# Side-chain replacements in a minibinder for an IclR family protein

The target is an IclR family transcriptional regulator domain-containing protein from Bradyrhizobium.

Target sequence: MAIAETKERREGMAGLAKGLAIIEAFSVHPVMSVADAARASGATRAAARRCLLTLVELNYLELSGRDFRPLPRLRRLGGMMSKRDKLVQIAQPLLERARDEVAESVSLAVLDDNQSLFIARAQAEHYVQTGVRVGAYLPLYCSATGRILLGHHTDDEITRRLSQQQMSARSPRTLTTIPDVLSAIRTAAKNGYAISDEELAPGIRSMAVPVLAPNGDIVAAVSVSAATARVKVSDLRKRLLPVLLNCANQIAQPLNELR

Starting minibinder: MSPLLEMVKELIKYVAEARKNIDEDNEIKIRFAINDMLIDAIRQAVSEDNDEVFQKLVKLLMKVQKIKSLKEYLEELLKKLKEIREIAEKQQ

Folding the sequences together gives this model.
Amino acid sequence: MAIAETKERREGMAGLAKGLAIIEAFSVHPVMSVADAARASGATRAAARRCLLTLVELNYLELSGRDFRPLPRLRRLGGMMSKRDKLVQIAQPLLERARDEVAESVSLAVLDDNQSLFIARAQAEHYVQTGVRVGAYLPLYCSATGRILLGHHTDDEITRRLSQQQMSARSPRTLTTIPDVLSAIRTAAKNGYAISDEELAPGIRSMAVPVLAPNGDIVAAVSVSAATARVKVSDLRKRLLPVLLNCANQIAQPLNELR
Amino acid sequence: MSPLLEMVKELIKYVAEARKNIDEDNEIKIRFAINDMLIDAIRQAVSEDNDEVFQKLVKLLMKVQKIKSLKEYLEELLKKLKEIREIAEKQQ
């Protein structure tokens, strides 16, 4: 590693650090001027102004006169993380029970950044590991969780989301066109579960079901991922599906009491 | 009669009583009790290799979650469960 940073690289890193400090300051100071943000972040007024105006451009803040205020996009960052933490706390022991019952890895995913984000997992012990780690993303178009998470979106919204990404074949079975993926999402919504049979990768088979709020909103997806050599498609529907439905139902119960 | 048919009949009784005495204050508890009973019936349908009733119970569970009115929820449940009971009775 070089012993010195260039001026350009050092300023970029410092600019990001100062921008994050300004964002965090809004948790304490709901309305800030440029001067306020500079004080809160340790930035010069010029740097704070650039950060604040960038955040306005990205729809995180609004500017009225000299005052910068959070928009819903910024406020939801903190709320989503707190809600996500509670969801993980509720889900983890229930995922572990489901894993013990089916002897396969069971995970929880949410819709985030137009992808399927895995936020909790109960790992099963097998020589061949399946599924993804907590904190990882899967594409919506080829994952069972993605098909579930999009299940209540309109055709136009689904089409818009899918058109913003490249739908590359990840196996010979991957659906790579919007009409085919949309049809799979609609089938999953009708059936109450989704199957991805070697569509994410050869040798991997998965199933997902929705976690439903009392108003019918999909707040998460519970999934199982297994090697095709170990788990048949008929096993997914007959043996695994009832366990996933029970797990999802039990996760949903405590969430309703948080309202 | 089969255990599955017994479970469907018990679920019908529960839903009919809940519809008769609409208790909005306990709506969430009623919904989760019905979900538990539906999931038990789904497991029994698998145990009996009853794919037709299995599919109908899973679809019913998912469909009724979208119904916001407790009265309409219980009415749709009762209607569909009676249809499922008829199917299970004919399979005897």
């Amino acid at each position: 590693m070089a012993i010195a940073e260039t001026k350009e690289r050092r300023e970029g890193m410092a600019g990001l650090a100062k921008g994050l400090a300004i964002i965090e300051a809004f948790s304490v100071h709901p309305v800030m001027s440029v001067a306020d943000a500079a004080r809160a972040s340790g930035a010069t007024r010029a740097a704070a102004r650039r950060c604040l105006l960038t955040l306005v451009e990205l729809n995180y803040l609004e500017l009225s006169g000299r005052d910068f205020r959070p928009l819903p996009r910024l406020r939801r960052l903190g709320g989503m993380m707190s809600k996500r933490d509670k969801l993980v706390q509720i889900a983890q022991p229930l995922l572990e029970r489901a894993r013990d019952e089916v002897a396969e890895s069971v995970s929880l995913a949410v819709l985030d950044d137009n992808q399927s984000l895995f936020i909790a997992r109960a790992q099963a012990e097998h020589y061949v590991q399946t599924g993804v780690r907590v904190g990882a993303y899967l594409p919506l178009y080829c994952s069972a969780t993605g098909r579930i998470l999009l299940g209540h979106h309109t055709d136009d919204e689904i089409t818009r989301r899918l058109s913003q990404q490249q739908m590359s074949a990840r196996s010979p079975r991957t659906l790579t066109t919007i009409p085919d993926v949309l049809s799979a999402i609609r089938t999953a919504a009708k059936n109450g579960y989704a199957i991805s049979d070697e569509e994410l990768a050869p040798g991997i088979r998965s199933m997902a079901v929705p976690v439903l709020a009392p108003n019918g909103d999909i707040v998460a997806a519970v999934s199982v991922s297994a090697a095709t050599a170990r788990v048949k498609v008929s096993d997914l529907r007959k043996r695994l599906l009832p366990v996933l439905l029970n797990c999802a139902n039990q996760i949903a119960q405590p969430l309703n009491e948080l309202r | 009669m089969s255990p599955l048919l017994e479970m469907v009949k018990e679920l019908i009784k529960y839903v009919a009583e809940a519809r008769k005495n609409i208790d909005e204050d306990n709506e969430i508890k009623i919904r989760f009790a019905i979900n538990d009973m539906l999931i038990d019936a789904i497991r029994q349908a698998v145990s009996e290799d009853n794919d037709e009733v299995f599919q109908k119970l899973v679809k019913l569970l998912m469909k009724v979650q979208k119904i916001k009115s407790l009265k309409e929820y219980l009415e749709e449940l009762l209607k569909k469960l009676k249809e499922i009971r008829e199917i299970a009775e004919k399979q005897q």

All structures and binding effects here are computed rather than measured, and they may be mistaken.

## Helices 2 and 3 and their adjoining loops

Problem. The starting design is the first template, the best design so far on which each candidate is built. Binder Ile39, in helix 2, rests against target Asn246 and Asn249, while binder loop residue Lys68 grazes target Asn215. How does Ile39→Tyr/Lys68→Glu fare?

Solution. It ranks far worse and is set aside. The binder can no longer be placed reliably on the target. Tyrosine may be too bulky here, but the charge reversal could also contribute.

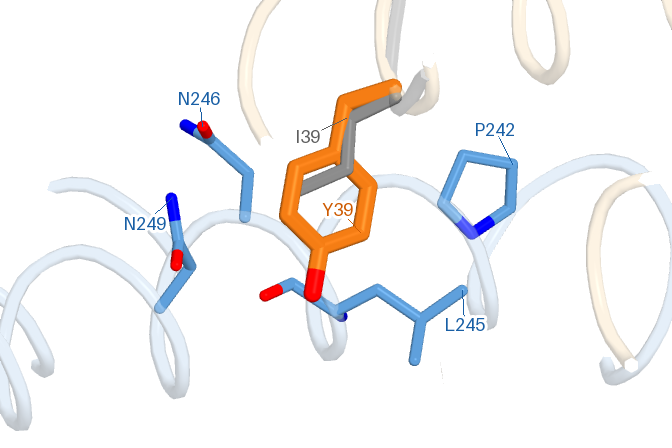
Ile39→Tyr laid onto the template's pose, with the old side chain gray, the new one orange, and target Pro242, Leu245, Asn246 and Asn249 blue. Only one of the repeated predictions is pictured each time, with dashes for its possible hydrogen bonds; the discussion ignores those that don't recur across predictions.

Problem. Binder Met62, in helix 3, presses against target Gly192 and Pro210. What does Met62→Ala do?

Solution. It is predicted to stabilize the complex greatly, and this candidate becomes the template. Ala62 only brushes the target stretch from Ala189 to Gly192. Binder Val58 gains contact with target Tyr193, while binder Ile28 leaves target Asn256. A small side chain probably lets helix 3 settle more comfortably.

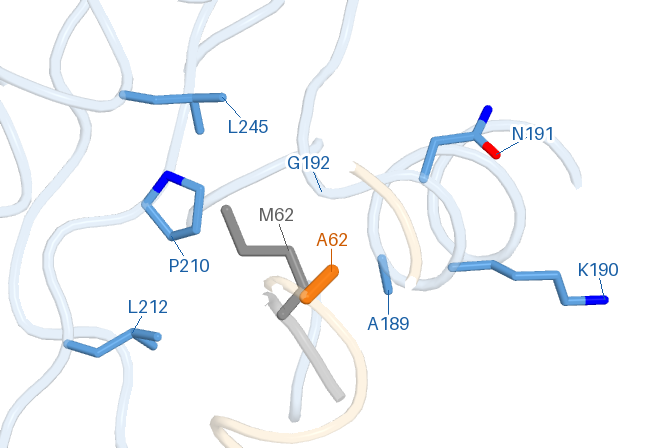
Met62→Ala beside target Ala189 to Gly192 and Pro210.

Problem. Binder Ala62 now sits lightly against target Ala189 to Gly192. How does Ala62→Arg compare?

Solution. The candidate ranks far worse, so alanine stays. No dependable bound arrangement emerges. Together with the methionine result, this suggests little room for a long side chain, especially a charged one.

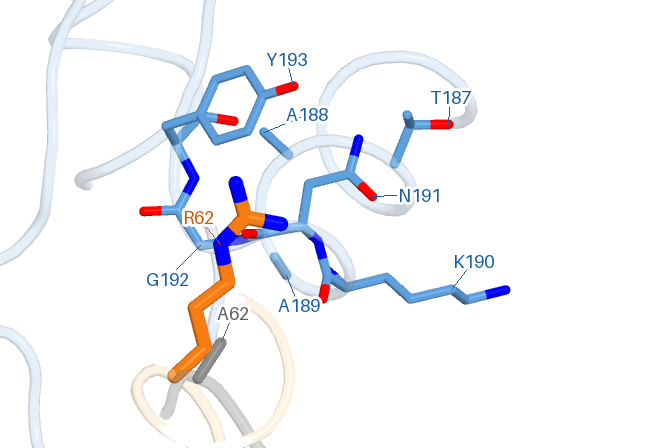
Ala62→Arg laid onto the template's pose, near target Thr187 to Tyr193.

Problem. Binder Asn35, in helix 2, hydrogen-bonds to target Asn249, and binder loop residue Asp49 forms a salt bridge with target Lys238. What follows from Asn35→Arg/Asp49→Gln?

Solution. The pair is predicted to destabilize the complex and is dropped. Arg35 merely skims target Leu212 and Asn249, Gln49 finds no lasting partner, and binder Phe32 loses Asn249. Losing either the hydrogen bond or the charge pair could explain the decline.

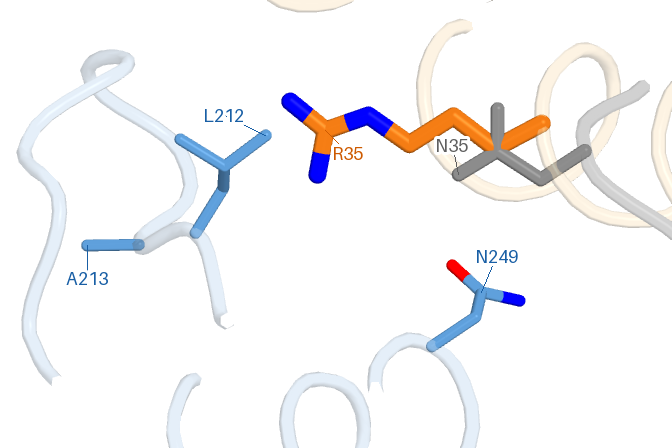
Asn35→Arg with target Leu212, Ala213 and Asn249.

Problem. In binder helix 3, Ala62 borders target Ala189 to Gly192, and Gln65 lies against target Leu212. Where does Ala62→Lys/Gln65→Lys rank?

Solution. It ranks far worse than the template, which stands. The binder's placement becomes uncertain. Lys62 plausibly meets the same crowding as arginine, though Lys65 may add a penalty by bringing charge next to a leucine.

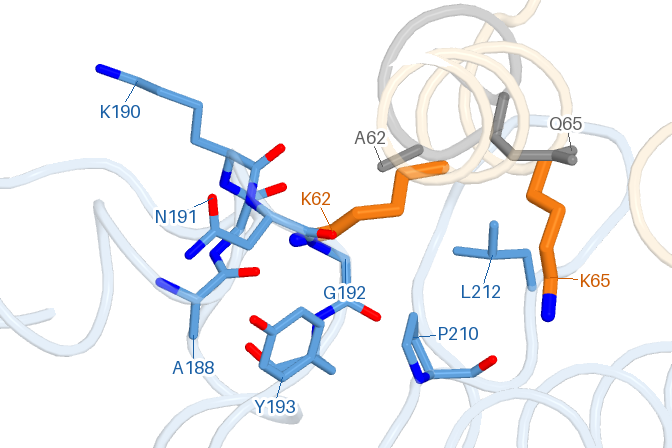
Ala62→Lys/Gln65→Lys laid onto the template's pose, near target Ala188 to Tyr193, Pro210 and Leu212.

## Along the face of helix 3

Problem. Binder Gln55 has no consistent target partner, and binder Lys66 leans on target His152. What is the effect of Gln55→Asp/Lys66→Arg?

Solution. This candidate ranks better, and both replacements enter the template. Asp55 forms a salt bridge with target Arg237, and Arg66 hydrogen-bonds to the backbone of target Ala189. Aspartate complements a positive charge, while arginine offers hydrogen-bond donors suited to a backbone carbonyl. Either link, or both, may account for the gain.

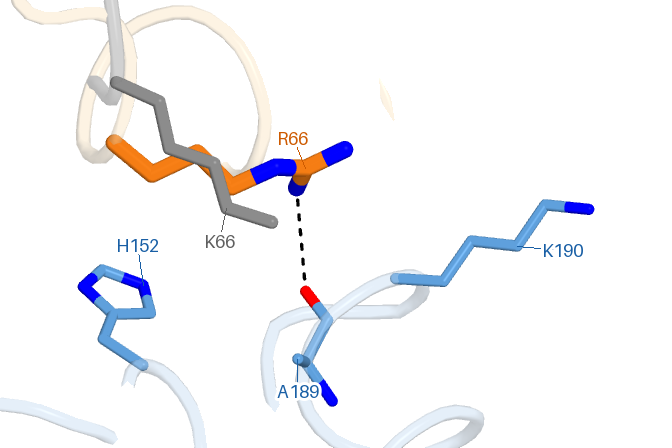
Lys66→Arg with target His152, Ala189 and Lys190.

Problem. Binder Lys59 makes glancing contact with target Lys190 and Asn191, and binder Leu61 meets target Leu245. How does Lys59→Leu/Leu61→Tyr perform?

Solution. Together they are predicted to stabilize the complex, and both carry forward. Each keeps the same partners, but binder Asn35 now also packs against target Asn249, and binder Ile39 reaches Leu245. Removing a positive charge near Lys190 may ease repulsion, or the larger ring may improve the fit around Leu245.

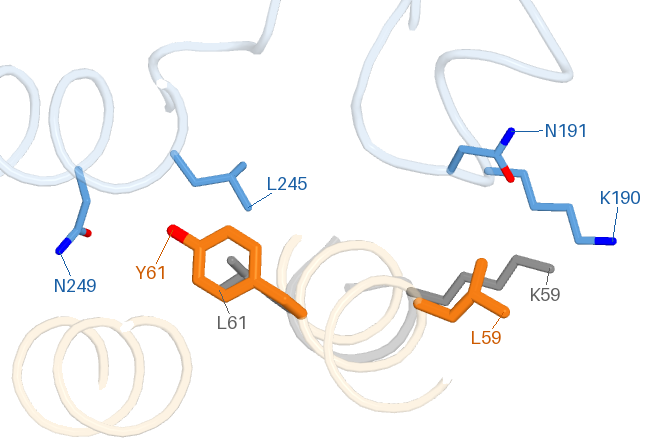
Lys59→Leu/Leu61→Tyr with target Lys190, Asn191, Leu245 and Asn249.

## Around target Glu101 and the Lys238 to Asn249 stretch

Problem. Binder Arg43, in helix 2, forms a salt bridge with target Glu101, as binder Asp49 does with target Lys238. What happens with Arg43→Ala/Asp49→Gln?

Solution. The result ranks worse, leaving the template unchanged. Ala43 scarcely reaches target Pro242, Gln49 holds no steady contact, and binder Ile28 loses a contact it has in the template with target Pro214. The missing salt bridges are the likely cause, in unknown shares.

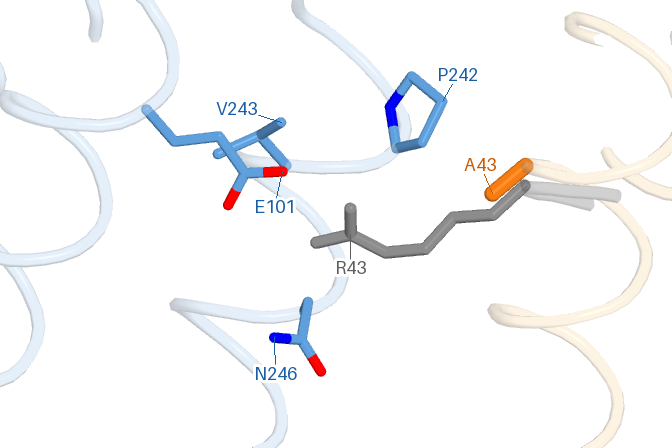
Arg43→Ala with target Glu101, Pro242, Val243 and Asn246.

Problem. Binder Ile39 nestles among target Leu245, Asn246 and Asn249, and binder Gln65 touches target Leu212. How does Ile39→Thr/Gln65→Tyr compare?

Solution. It is predicted to destabilize the complex severely and is discarded. Tyr65 lies along target Pro210, Val211 and Leu212, hydrogen-bonding to the backbones of Pro210 and Leu212. Thr39 keeps Leu245 and Asn246, but target Asn249 loses its contacts with binder positions 32, 35 and 39. The smaller, polar threonine may support helix 2 poorly, or the tyrosine may shift it. New contacts at one position need not improve the whole interface.

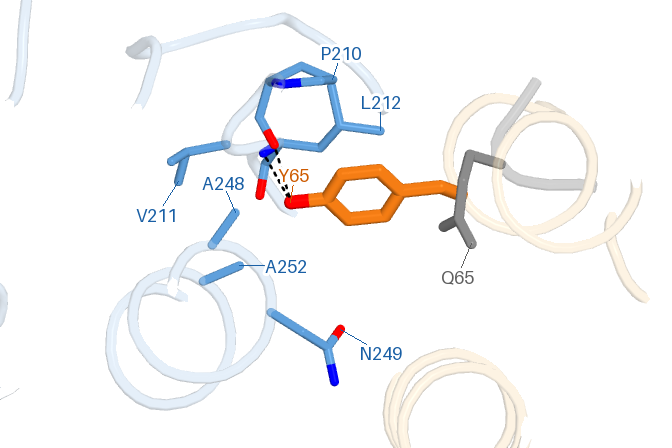
Gln65→Tyr with target Pro210, Val211, Leu212 and Asn249.

Problem. Binder Val46, in helix 2, sits against target Lys238. What does Val46→Asp bring?

Solution. It ranks worse, and valine remains. Asp46 still touches Lys238 but forms no salt bridge. Binder Arg43 and Phe54 gain contact with target Pro242, while binder Ile28 loses target Pro214. The carboxylate probably gives up water without a compensating charge pair, whereas valine suits the hydrocarbon part of lysine.

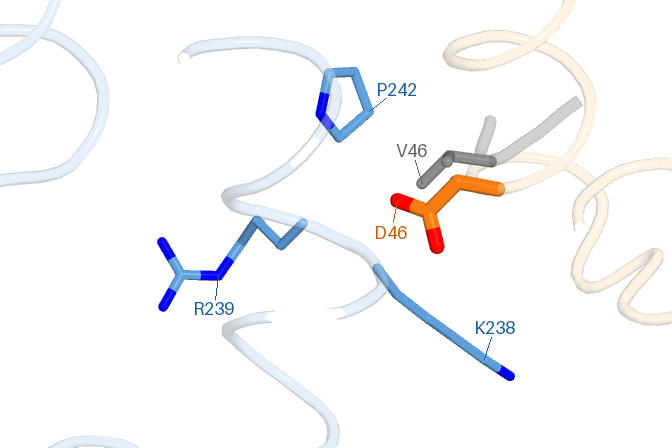
Val46→Asp with target Lys238, Arg239 and Pro242.

Problem. Binder Arg43 pairs with target Glu101, and binder Tyr61 covers target Leu245. How does Arg43→Ala/Tyr61→Phe fare?

Solution. These replacements are predicted to destabilize the complex, so neither is kept. Phe61 still covers Leu245, while Ala43 only grazes target Pro242. The lost salt bridge is the more evident explanation, though tyrosine's hydroxyl may matter too.

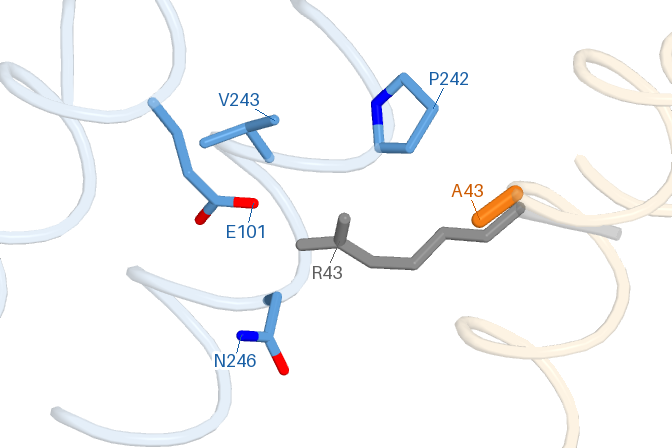
Arg43→Ala near target Glu101, Pro242, Val243 and Asn246.

## The two ends of the interface

Problem. Binder Phe32, in helix 2, spreads over target Asn249, Ala252 and Gln253. Binder Asp51, in helix 3, forms a salt bridge with target Lys238. Where does Phe32→Lys/Asp51→Leu rank?

Solution. It ranks far worse, and the template holds. Lys32 lies against target Gln253 and hydrogen-bonds to its backbone and to target Asn256. Leu51 touches Lys238 but cannot pair with its charge. Binder Asn35 and Ile42 lose target Asn249 and Pro242 respectively, although binder Asp36, Arg43 and Phe54 gain contacts. Losing the ring, the salt bridge or both apparently outweighs these additions.

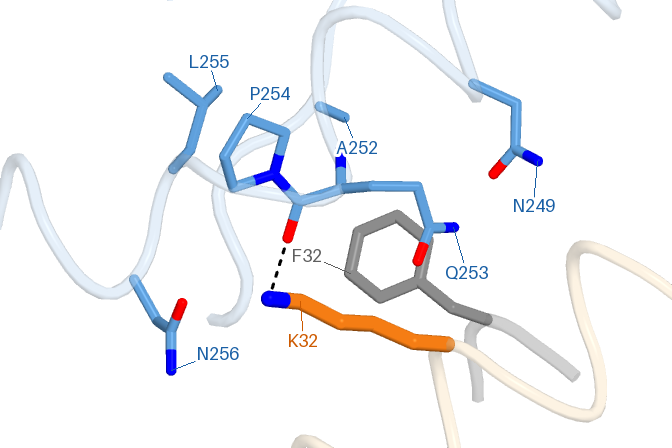
Phe32→Lys with target Asn249, Ala252, Gln253 and Asn256.

Problem. With binder Phe32 on target Asn249, Ala252 and Gln253, what does Phe32→Leu do alone?

Solution. Leucine is predicted to destabilize the complex and is not adopted. It retains only Gln253. Binder Asp36 gains a hydrogen bond to that residue, but binder Asn35 no longer packs against Asn249. Hydrophobicity alone seems insufficient, perhaps because a broad ring spans more of the target helix.

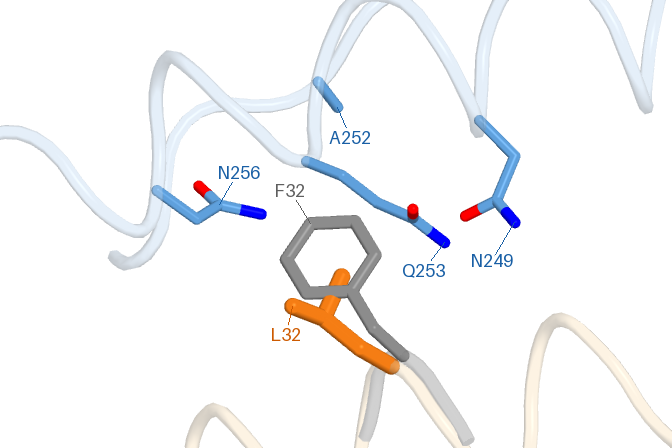
Phe32→Leu with target Asn249, Ala252, Gln253 and Asn256.

Problem. Binder Val58, in helix 3, fits against target Tyr193 and Leu241. What is the effect of Val58→Glu?

Solution. The candidate ranks worse, so valine stays. Glu58 keeps Leu241 and forms a salt bridge with target Arg237, but loses Tyr193. Binder Asp36 and Arg66 gain hydrogen bonds to target Gln253 and the Lys190 backbone respectively, while binder Asn35 loses its packing against target Asn249. A charge likely suits this nonpolar patch poorly, and Arg237 already has binder Asp55 as a partner.

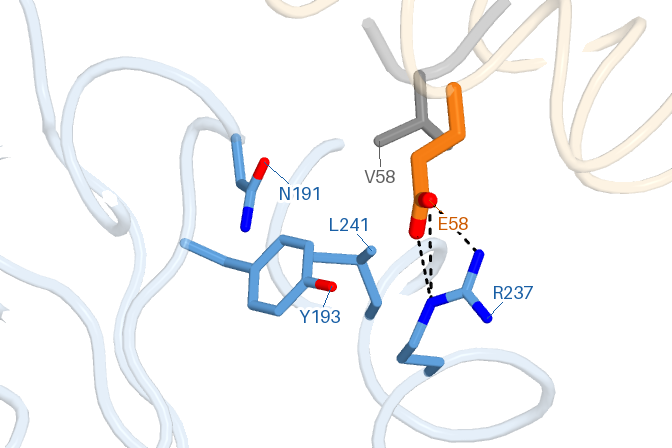
Val58→Glu with target Asn191, Tyr193, Arg237 and Leu241.

Problem. Binder Arg43 pairs with target Glu101, and binder Phe54, in helix 3, rests on target Arg237. What follows from Arg43→Ala/Phe54→Met?

Solution. The combination is predicted to destabilize the complex and is left behind. Ala43 hardly meets target Pro242, and Met54 only brushes target Arg237 and Lys238, though binder Leu59 settles against target Asn191. Every candidate carrying Ala43 ranks worse, which suggests that the Glu101 bridge matters. Each has a second replacement, however, and here the lost ring may contribute.

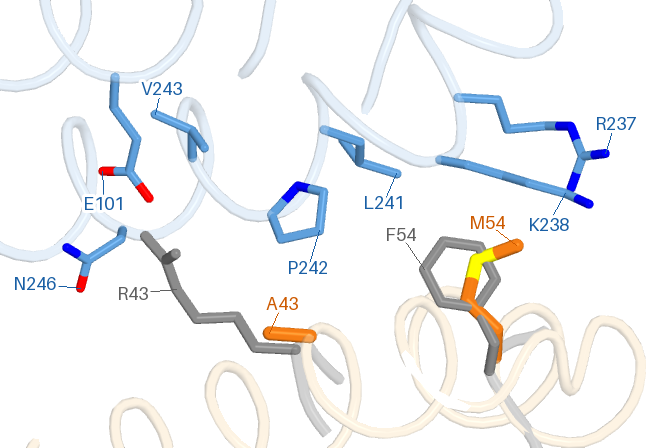
Arg43→Ala/Phe54→Met with target Glu101, Arg237, Lys238 and Pro242.

Problem. Binder Phe32 contacts target Asn249, Ala252 and Gln253. How does Phe32→Tyr compare?

Solution. It ranks about the same, and the template keeps phenylalanine. Tyr32 retains Ala252 and Gln253, trading Asn249 for packing and a hydrogen bond with target Asn256. Given the leucine and lysine results, the aromatic ring appears to be the useful feature.

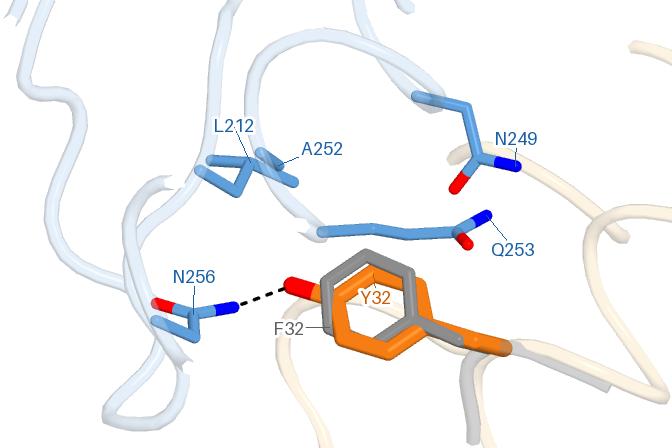
Phe32→Tyr with target Asn249, Ala252, Gln253 and Asn256.

## The whole interface

The best design carries Gln55→Asp/Lys59→Leu/Leu61→Tyr/Met62→Ala/Lys66→Arg. It ranks far better than the start, and its interface is predicted with confidence.

Final sequence: MSPLLEMVKELIKYVAEARKNIDEDNEIKIRFAINDMLIDAIRQAVSEDNDEVFDKLVLLYAKVQRIKSLKEYLEELLKKLKEIREIAEKQQ

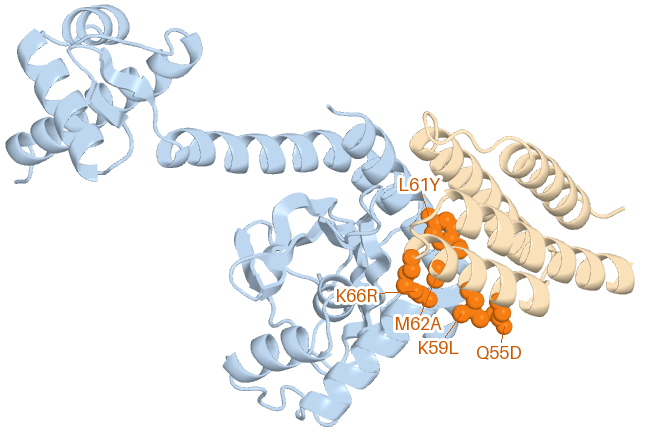
The final complex, with the target pale blue, the binder pale orange and the side chains that differ from the start as orange spheres.

The predictions favor a small residue at binder position 62, facing target Ala189 to Gly192, and an aromatic ring at 32, over target Ala252 and Gln253. They also prefer nonpolar valine to an acid at binder positions 46 and 58, even with positive target residues nearby.

Paired replacements give less certain guidance. They favor binder Asn35 and Ile39 around target Asn249, and a set of complementary charges: binder Arg43 for target Glu101, Asp49 and Asp51 for target Lys238, and Asp55 for target Arg237. Along binder helix 3, the preferred combination includes Phe54, Leu59, Tyr61, Gln65 and Arg66.

The predictions disfavor long or positively charged side chains at binder position 62, removal of the ring at 32, and loss of the established salt bridges. They also weigh against replacements that loosen helix 2 around target Asn249, even when these add hydrogen bonds elsewhere.